# Swapping residues in an antibody against a CGNR zinc finger protein

The target is a zinc finger CGNR domain-containing protein from Actinomycetes.

Target sequence: MTPPVDWPGLADEELLVAVANTAHGERDEFADAGSVRAWWRSVGPPLPARRGRSAPDDGVAMLRDLRAVIRRLALRNNGIEAHPGQASDLDTLTLRLDLRATPTLRADPSGDLARDIGAATVAALLRAMARPGWPRVKACRGDDCRWVYVDQSRNTSRRWCDMANCGNRAKIATFRARHQPAR

Starting antibody Fv, numbered sequentially along each chain: VH: QVQLVQSGAEVKKPGASVKVSCKASGYSFLFDSISWVRQAPGQGIEWMGWIDFLVSKPNYAQKVQGRVTMTTDRSTSTAYMDLRSLRSDDTAVYYCARNGSLYYISDDGDSGMDVWGQGTTVTVSS VL: DVVMTQSPLSLPVTLGQPASISCRSSQSLVSRYGNTYLNWFQQRPGQSPRRLIYKASNRSSGVPDRFSGSGSGTDFTLKISRVEAEDVGFYYCMQNLHSSYTFGGGTKVEIK

A model of the two together, with the target as the first chain:
């Protein structure tokens, strides 16, 4: 028997990174239910049958709130405390136990795509937070960046993403440029 | 094994468009990006831009801004480069190259075109 | 755009002897984290480019140890400690720090 198949091809941290990076500038993959469906078609497995559950806006808004939670926790892993965002109904997402192989949590299917993605993401978050590698999931410290990355350095010492798509990558720190004192 | 496989050679007339494909296989492509470059006969290498599979927002070289469109299709693991309003000086071999990991950052991690496609010859002649 | 200037443009070499190629950038290639985003590529006749060196001095997997990169800031060198026949071709430096990645003009290495 193979391990759980709900999310083939994405490890827990990969799902968190994908969800956390769904908004940049004015673009938001979680803008509406259609955008969520298109995004999931490209990053996730086909979902099981659904329907007739919560309103689409409920589930989509929950995904945006979950993204904010992941970004806040990742930023905390990078030494910056941020205030919790707006409260939401994230605690209404349900998980189920899967004891068929290695015991784990899985999304409890609701029939609404956005809620089911949210539940799967919460399950991944809880599993990831329980592993020693969790502190390696960080948000970039760069002003207005907040890209989420996995720090694979030996000492977990990376504080900025240094990704090609980051607007702060090329900037030289102001203090390095000024550390030579004037007389 | 990690591979980038490009579409076949194209012969075009001035004013036409060409769309070159680059299919990624043998690795988890979602968190990486693809650069496009070209090399005219007997010339050096000119970078045209890059696009990643996760965000799919292209970053174009300024010299080609306005004539090029880069897109991805995550369901087929394929990147595309569409060059419009072709001129004879667009005759070149077009390459895609992987930039390395964008979201998984190690002590040795960087983007830098570590895997290259085989190239696609585009000839623009009347 | 950052200008990458290579020298020499043509480098005739003797088998078994060392060879050296210089690359200069018009701007620093050091990121805010202290990484140097300078790469070296080899293009053998009729082939796609192949990355030799990344981050100024790190050899890519499968690259022989006779190739080494050095330098920092704006001045960089690729060295071949003992040239072999298969080293014939073009060599390019490339920066991938600044928004438009740019290549040097290339250095043709050929056997005397």
């Amino acid at each position: 028997m193979t391990p759980p198949v709900d999310w083939p091809g994405l490890a827990d941290e990969e799902l968190l990174v994908a969800v956390a990076n769904t908004a940049h500038g004015e673009r938001d993959e979680f803008a509406d239910a259609g955008s969520v469906r298109a995004w999931w078609r490209s990053v996730g497995p086909p979902l099981p049958a659904r329907r007739g559950r919560s309103a689409p806006d409920d589930g989509v808004a929950m995904l945006r709130d979950l993204r904010a939670v992941i970004r806040r926790l990742a930023l905390r892993n990078n030494g910056i405390e941020a205030h919790p965002g707006q409260a939401s109904d994230l605690d209404t997402l349900t998980l189920r136990l899967d004891l068929r192989a290695t015991p784990t949590l899985r999304a409890d299917p609701s029939g609404d795509l956005a809620r089911d993605i949210g539940a799967a993401t919460v399950a991944a978050l809880l599993r990831a937070m329980a592993r020693p590698g969790w502190p390696r999931v960080k948000a970039c410290r760069g002003d207005d960046c907040r890209w989420v990355y996995v720090d694979q350095s030996r000492n977990t010492s990376r504080r900025w993403c240094d990704m090609a798509n980051c607007g702060n990558r090329a900037k030289i720190a102001t203090f390095r440029a000024r550390h030579q004192p004037a007389r | 094994q990690v591979q980038l496989v490009q579409s076949g050679a194209e012969v075009k007339k001035p004013g036409a468009s060409v769309k070159v494909s680059c299919k990624a296989s043998g690795y988890s492509f979602l968190f990486d990006s693809i650069s496009w470059v070209r090399q005219a006969p007997g010339q050096g290498i000119e970078w045209m831009g890059w696009i990643d599979f996760l965000v799919s927002k292209p970053n174009y070289a300024q010299k080609v801004q306005g004539r090029v469109t880069m897109t991805t299709d995550r369901s087929t693991s394929t990147a595309y480069m569409d060059l419009r309003s072709l001129r004879s000086d667009d005759t070149a071999v077009y390459y895609c190259a992987r930039n390395g990991s964008l979201y998984y950052i190690s002590d040795d991690g960087d983007s830098g075109m570590d895997v290259w496609g085989q190239g696609t010859t585009v000839t623009v002649s009347s | 755009d950052v200008v990458m200037t290579q020298s020499p443009l043509s480098l005739p070499v003797t088998l078994g002897q060392p060879a050296s190629i210089s690359c200069r950038s018009s701007q620093s290639l050091v990121s805010r984290y202290g990484n140097t985003y300078l790469n070296w590529f080899q293009q053998r006749p009729g082939q796609s480019p192949r990355r030799l060196i990344y981050k100024a001095s790190n050899r890519s997997s499968g690259v022989p140890d006779r190739f080494s990169g050095s330098g920092s800031g704006t001045d960089f060198t690729l060295k071949i400690s003992r040239v072999e026949a298969e080293d014939v071709g073009f060599y390019y430096c490339m920066q991938n720090l600044h928004s438009s990645y740019t290549f040097g003009g290339g250095t043709k290495v050929e056997i005397k």

All structures and outcomes here come from computational predictions of the interface, not from measurements.

1. Heavy-chain L102I and Y103L, in CDR-H3, are predicted to diminish binding sharply. In the incumbent, the best design so far, L102 only grazes target M163, while Y103 packs against target V17, W147 and M163 and makes a backbone hydrogen bond with V150. The candidate has no reliable pose. Leucine may fill the ring's space poorly, though either swap could be responsible.

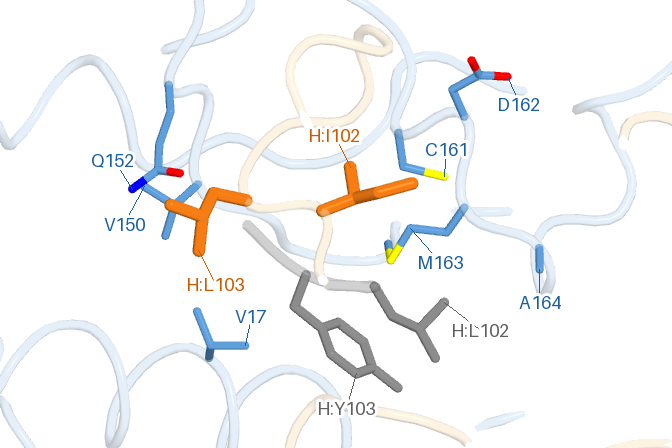
Heavy-chain L102I and Y103L, laid onto the incumbent's pose near target V17, V150 and M163, with old side chains gray, new ones orange and target residues blue. The close-ups each come from a single predicted structure, whose polar contacts are dashed; some don't hold up in repeat predictions, and the text doesn't count them.

2. Combining heavy-chain D107H with light-chain G34L and Y37K gives a far poorer predicted binder. D107, in CDR-H3, rests on target S153 and hydrogen-bonds to the R154 backbone. In CDR-L1, G34 has no steady contact, while Y37 hydrogen-bonds to target D162 and packs on R169. No dependable pose emerges, so the cause is unclear.

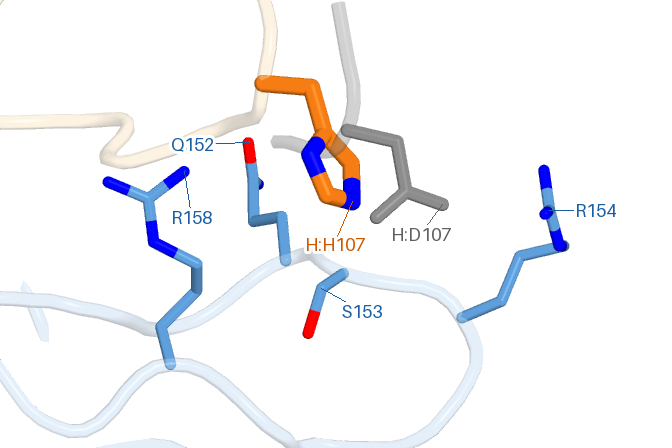
Heavy-chain D107H, laid onto the incumbent's pose beside target S153 and R154.

3. Heavy-chain Y103P with light-chain Y33F is predicted to be very harmful. The candidate cannot be placed with confidence, but proline lacks both the ring of Y103 and a backbone NH, which could disturb pairing with target V150. Y33, in CDR-L1, lies against target R158 and hydrogen-bonds to the W160 backbone, and phenylalanine has no hydroxyl to do that.

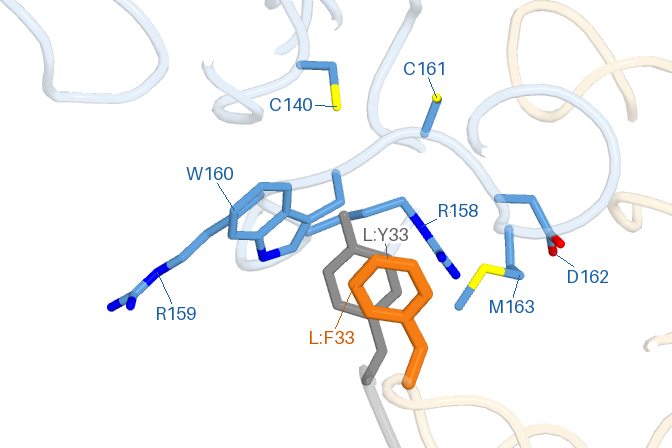
Light-chain Y33F near target R158 and W160.

4. Light-chain L97Y and Y101L, both in CDR-L3, are predicted to destabilize the complex severely. L97 packs on target R169 and A170, and Y101 only brushes A164 and R169. Tyrosine at 97 might crowd the site, but with the new pose uncertain, that is a guess.

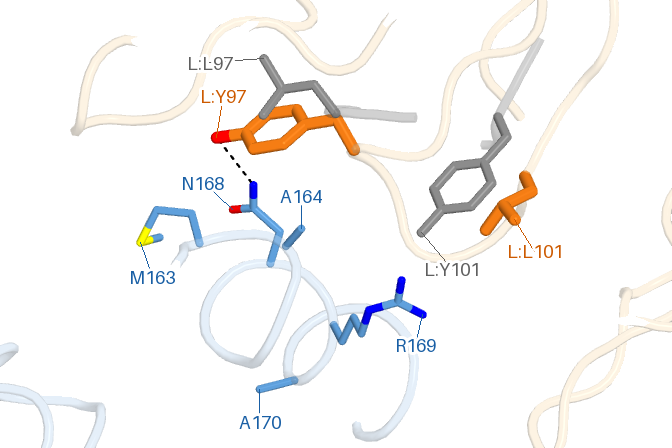
Light-chain L97Y and Y101L near target A164, R169 and A170.

5. With heavy-chain I105V and D107S plus light-chain N35G, predicted binding falls steeply. I105, in CDR-H3, packs on target Y149, R158 and C161 and pairs its backbone with V150 and Q152. D107 holds the target's R154 backbone, and N35, in CDR-L1, skims R158. All the replacements are smaller and may leave gaps, though there is no trustworthy pose to check.

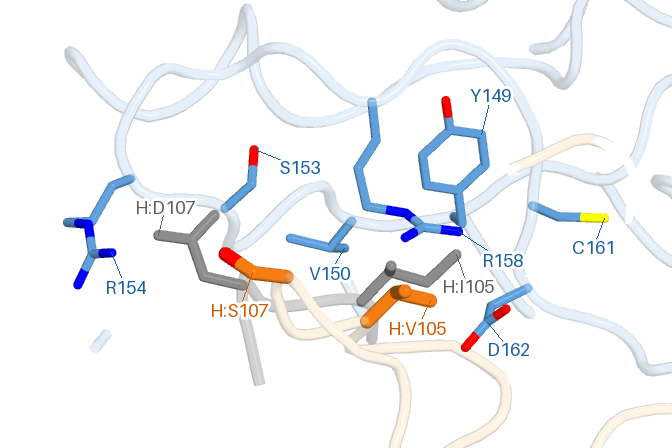
Heavy-chain I105V and D107S near target Y149, R154 and R158.

6. Heavy-chain F31L, in CDR-H1, makes a poorer predicted binder. F31 lies against E14 and V17 on a target helix, whereas the leucine version finds no convincing pose. Both residues are hydrophobic, so the ring's broad, flat face probably matters.

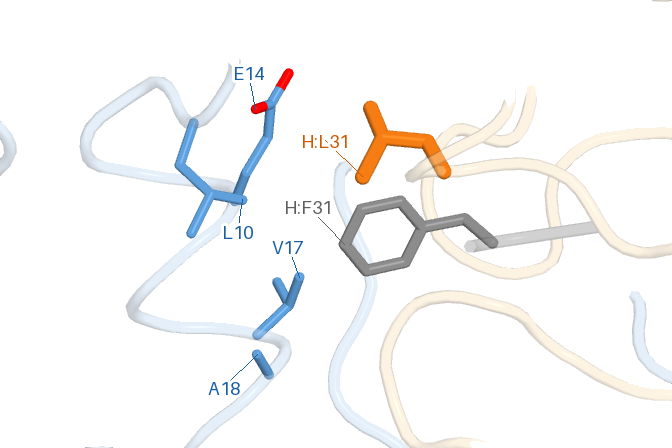
Heavy-chain F31L beside target E14 and V17.

7. Heavy-chain Y104F, in CDR-H3, is predicted to boost binding. Tyrosine packs on target V150 and Q152, and phenylalanine keeps those contacts while adding E13 and E14. Shedding the hydroxyl may let the ring settle closer to the helix. Although light-chain K55 now sits near the like-charged target R158, this candidate becomes the incumbent.

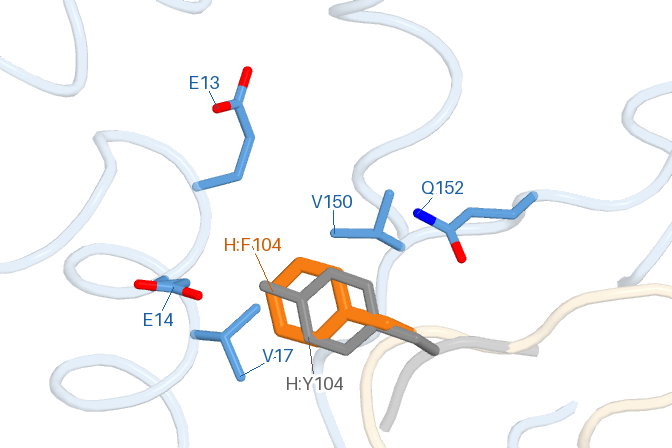
Heavy-chain Y104F among target E13, E14, V150 and Q152.

8. Light-chain R32I, L97A and H98F together yield a better predicted binder. In CDR-L1, R32 touches target W160 and A170, while isoleucine keeps only W160, a suitable partner for a nonpolar side chain. In CDR-L3, position 97 now lacks steady contact with either residue in place. H98 grazes target N168 and K171, whereas phenylalanine packs on N168. The credit cannot be divided, and all three swaps carry forward.

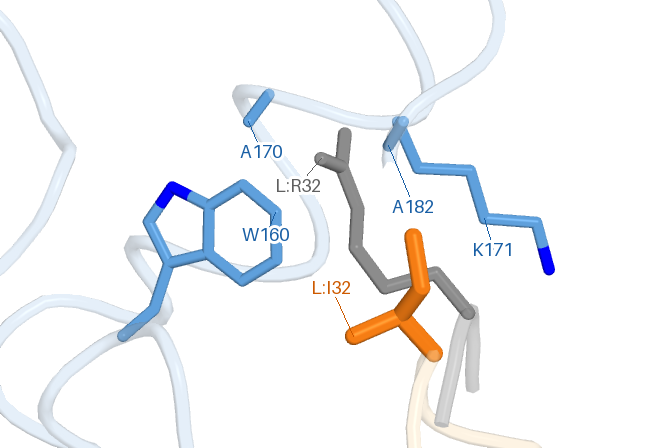
Light-chain R32I near target W160 and A170.

9. Heavy-chain I105Q with light-chain F98Y is predicted to be harmless, but no improvement. Glutamine preserves the packing on target Y149 and the backbone bonds to V150 and Q152, and adds contact with R158. Tyrosine loosens the contact with target N168. Position 105 appears to tolerate a polar side chain while its backbone pairing survives. The incumbent stays.

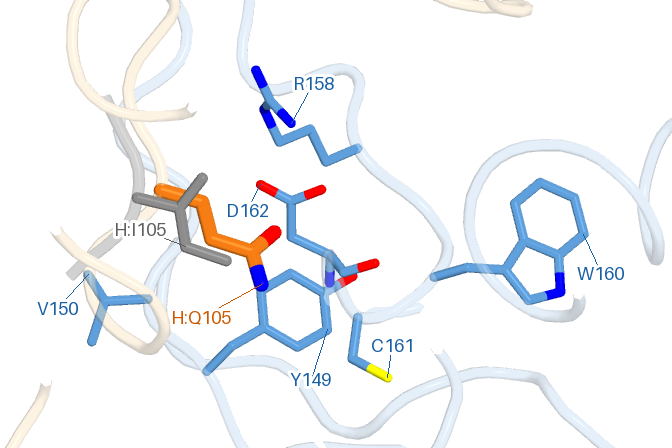
Heavy-chain I105Q near target Y149, V150 and R158.

10. Heavy-chain D52M, in CDR-H2, is predicted to diminish binding greatly. Aspartate has no steady target contact, while methionine packs on target W147 and M163. Nearby, heavy-chain S56 loses its backbone hydrogen bond to target R27. These contacts hardly explain so large a drop; perhaps the aspartate helps shape its loop.

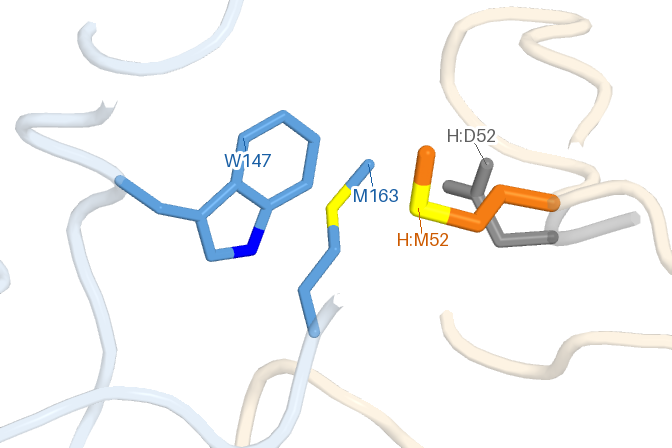
Heavy-chain D52M beside target W147 and M163.

11. Heavy-chain F31H and Y103Q produce a much poorer predicted binder. F31 covers target E14 and V17, and Y103 covers V17 and W147. The candidate's pose is unresolved, but more polar side chains plausibly suit this largely nonpolar patch less well.

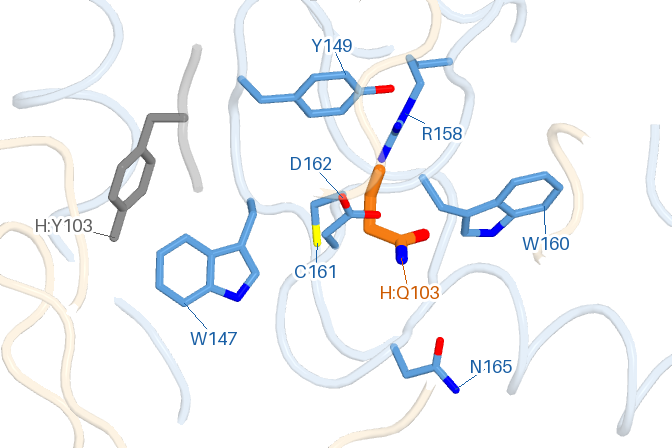
Heavy-chain Y103Q, laid onto the incumbent's pose near target W147 and Y149.

12. Heavy-chain I105P and D110G, together with light-chain I32G, are predicted to destabilize the complex. Proline, lacking an NH, loses the backbone bond to target V150, though it keeps the one to Q152 and packs on Y149 and R158. Removing D110 from CDR-H3 relieves repulsion with target D162 but sacrifices a salt bridge to R158. Glycine at 32 only grazes target W160, where isoleucine packed. Any of these losses could contribute.

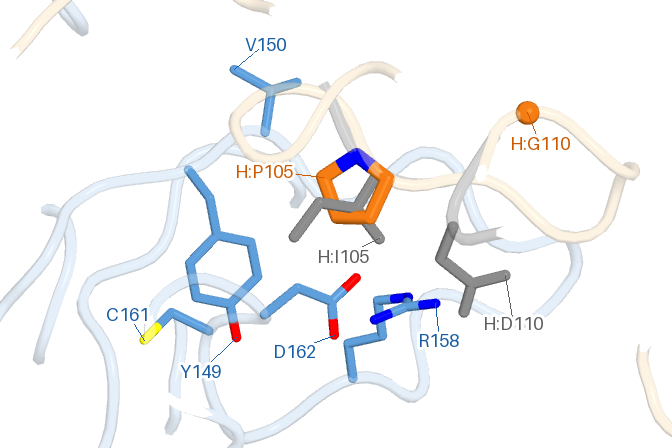
Heavy-chain I105P and D110G near target V150, R158 and D162.

13. Heavy-chain V55N with light-chain Y33N is predicted to be helpful. In CDR-H2, V55 packs on target W147 and bonds to R27 through its backbone; asparagine leaves W147 to pack against R27 and hydrogen-bond with it. N33 gives up tyrosine's packing on target R158, keeps the bonds to the R159 and W160 backbone, and adds one to D162. Small amides seem to suit these polar loops, though neither swap is tested alone. The pose shifts: heavy-chain L54 gains target V43 and heavy-chain L102 gains W147, while heavy-chain S56 and R74 lose polar contacts. This is the new incumbent.

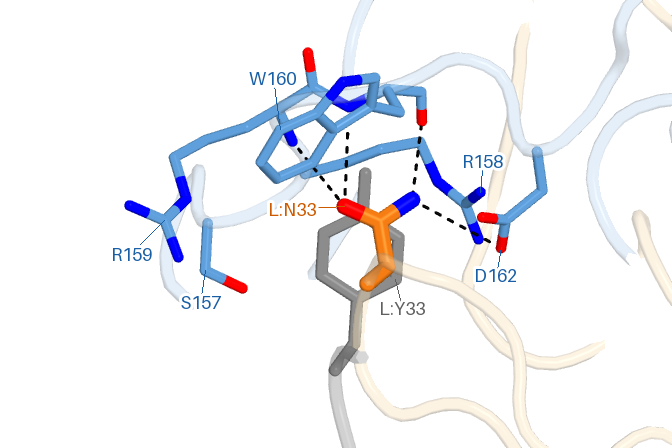
Light-chain Y33N near target R159, W160 and D162.

14. Light-chain S31K, in CDR-L1, is predicted to be highly harmful. Serine hydrogen-bonds to target D162, but lysine, despite its complementary charge, merely brushes I172. It is probably too long for the spot. The pose moves, and heavy-chain F31 and L54 lose target L10 and V43, respectively.

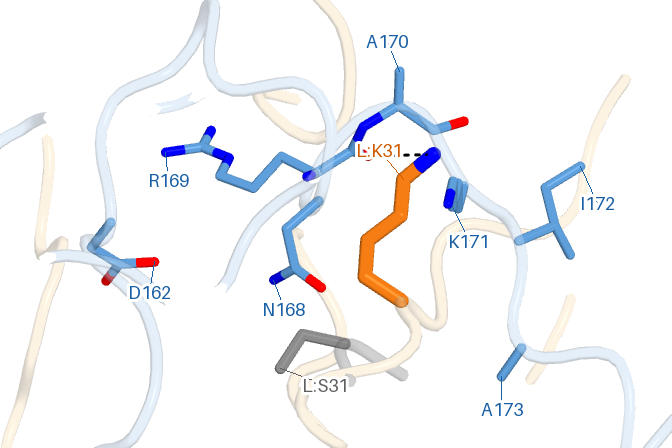
Light-chain S31K near target D162 and I172.

15. Light-chain Y37D is predicted to diminish binding. Tyrosine packs on target D162 and hydrogen-bonds to it, while aspartate makes no lasting contact, likely being too short and carrying the same charge. The pose shifts, costing heavy-chain D110 its salt bridge to target R158 and heavy-chain L102 its backbone bond to W147.

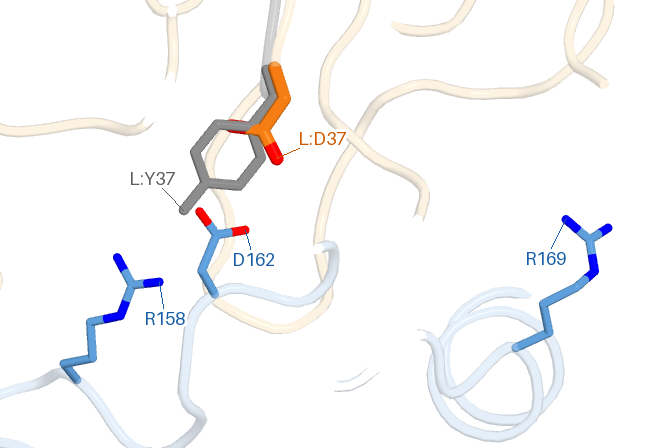
Light-chain Y37D near target R158 and D162.

16. Heavy-chain L54I and N55Q, in CDR-H2, leave predicted binding about the same. Isoleucine packs on target A18 and V43 just as leucine does. Glutamine trades the contacts with target R27 for packing on W147, apparently an even exchange. The incumbent stays.

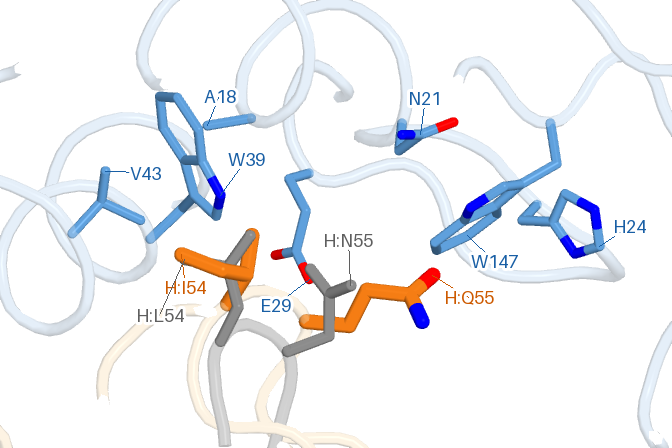
Heavy-chain L54I and N55Q near target A18, V43 and W147.

The best design overall is candidate 13, a far better predicted binder than the start, with a confidently modelled interface. It carries heavy-chain V55N and Y104F and light-chain R32I, Y33N, L97A and H98F.

Final sequence: VH: QVQLVQSGAEVKKPGASVKVSCKASGYSFLFDSISWVRQAPGQGIEWMGWIDFLNSKPNYAQKVQGRVTMTTDRSTSTAYMDLRSLRSDDTAVYYCARNGSLYFISDDGDSGMDVWGQGTTVTVSS VL: DVVMTQSPLSLPVTLGQPASISCRSSQSLVSINGNTYLNWFQQRPGQSPRRLIYKASNRSSGVPDRFSGSGSGTDFTLKISRVEAEDVGFYYCMQNAFSSYTFGGGTKVEIK

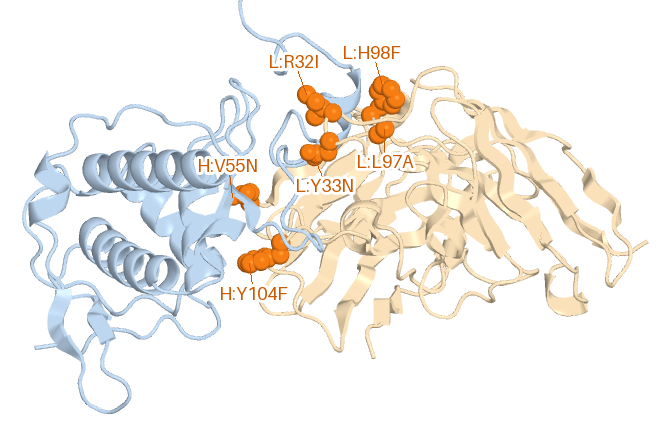
The final complex, with the target pale blue, the binder pale orange and side chains that differ from the start as orange spheres.

Against this target, the predictions favor aromatic rings at heavy-chain 31, 103 and 104, covering the helix around target V17 and nearby W147 and V150, with phenylalanine preferred at 104. Heavy-chain 105 appears to need a backbone that pairs with target V150 and Q152, and accepts isoleucine or glutamine. Leucine or isoleucine suits heavy-chain 54, against target A18 and V43, with an amide at 55. Heavy-chain D107 and D110 seem worth keeping for target R154 and R158, though neither was changed alone.

On the light chain, the predictions favor neutral hydrogen-bonding side chains around target D162, namely S31, N33, N35 and Y37, with nonpolar I32 against target W160. They disfavor lysine at light-chain 31, aspartate at light-chain 37, methionine at heavy-chain 52 and leucine at heavy-chain 31. Every candidate that replaces heavy-chain Y103 or puts proline into CDR-H3 also fares worse, although always alongside other swaps.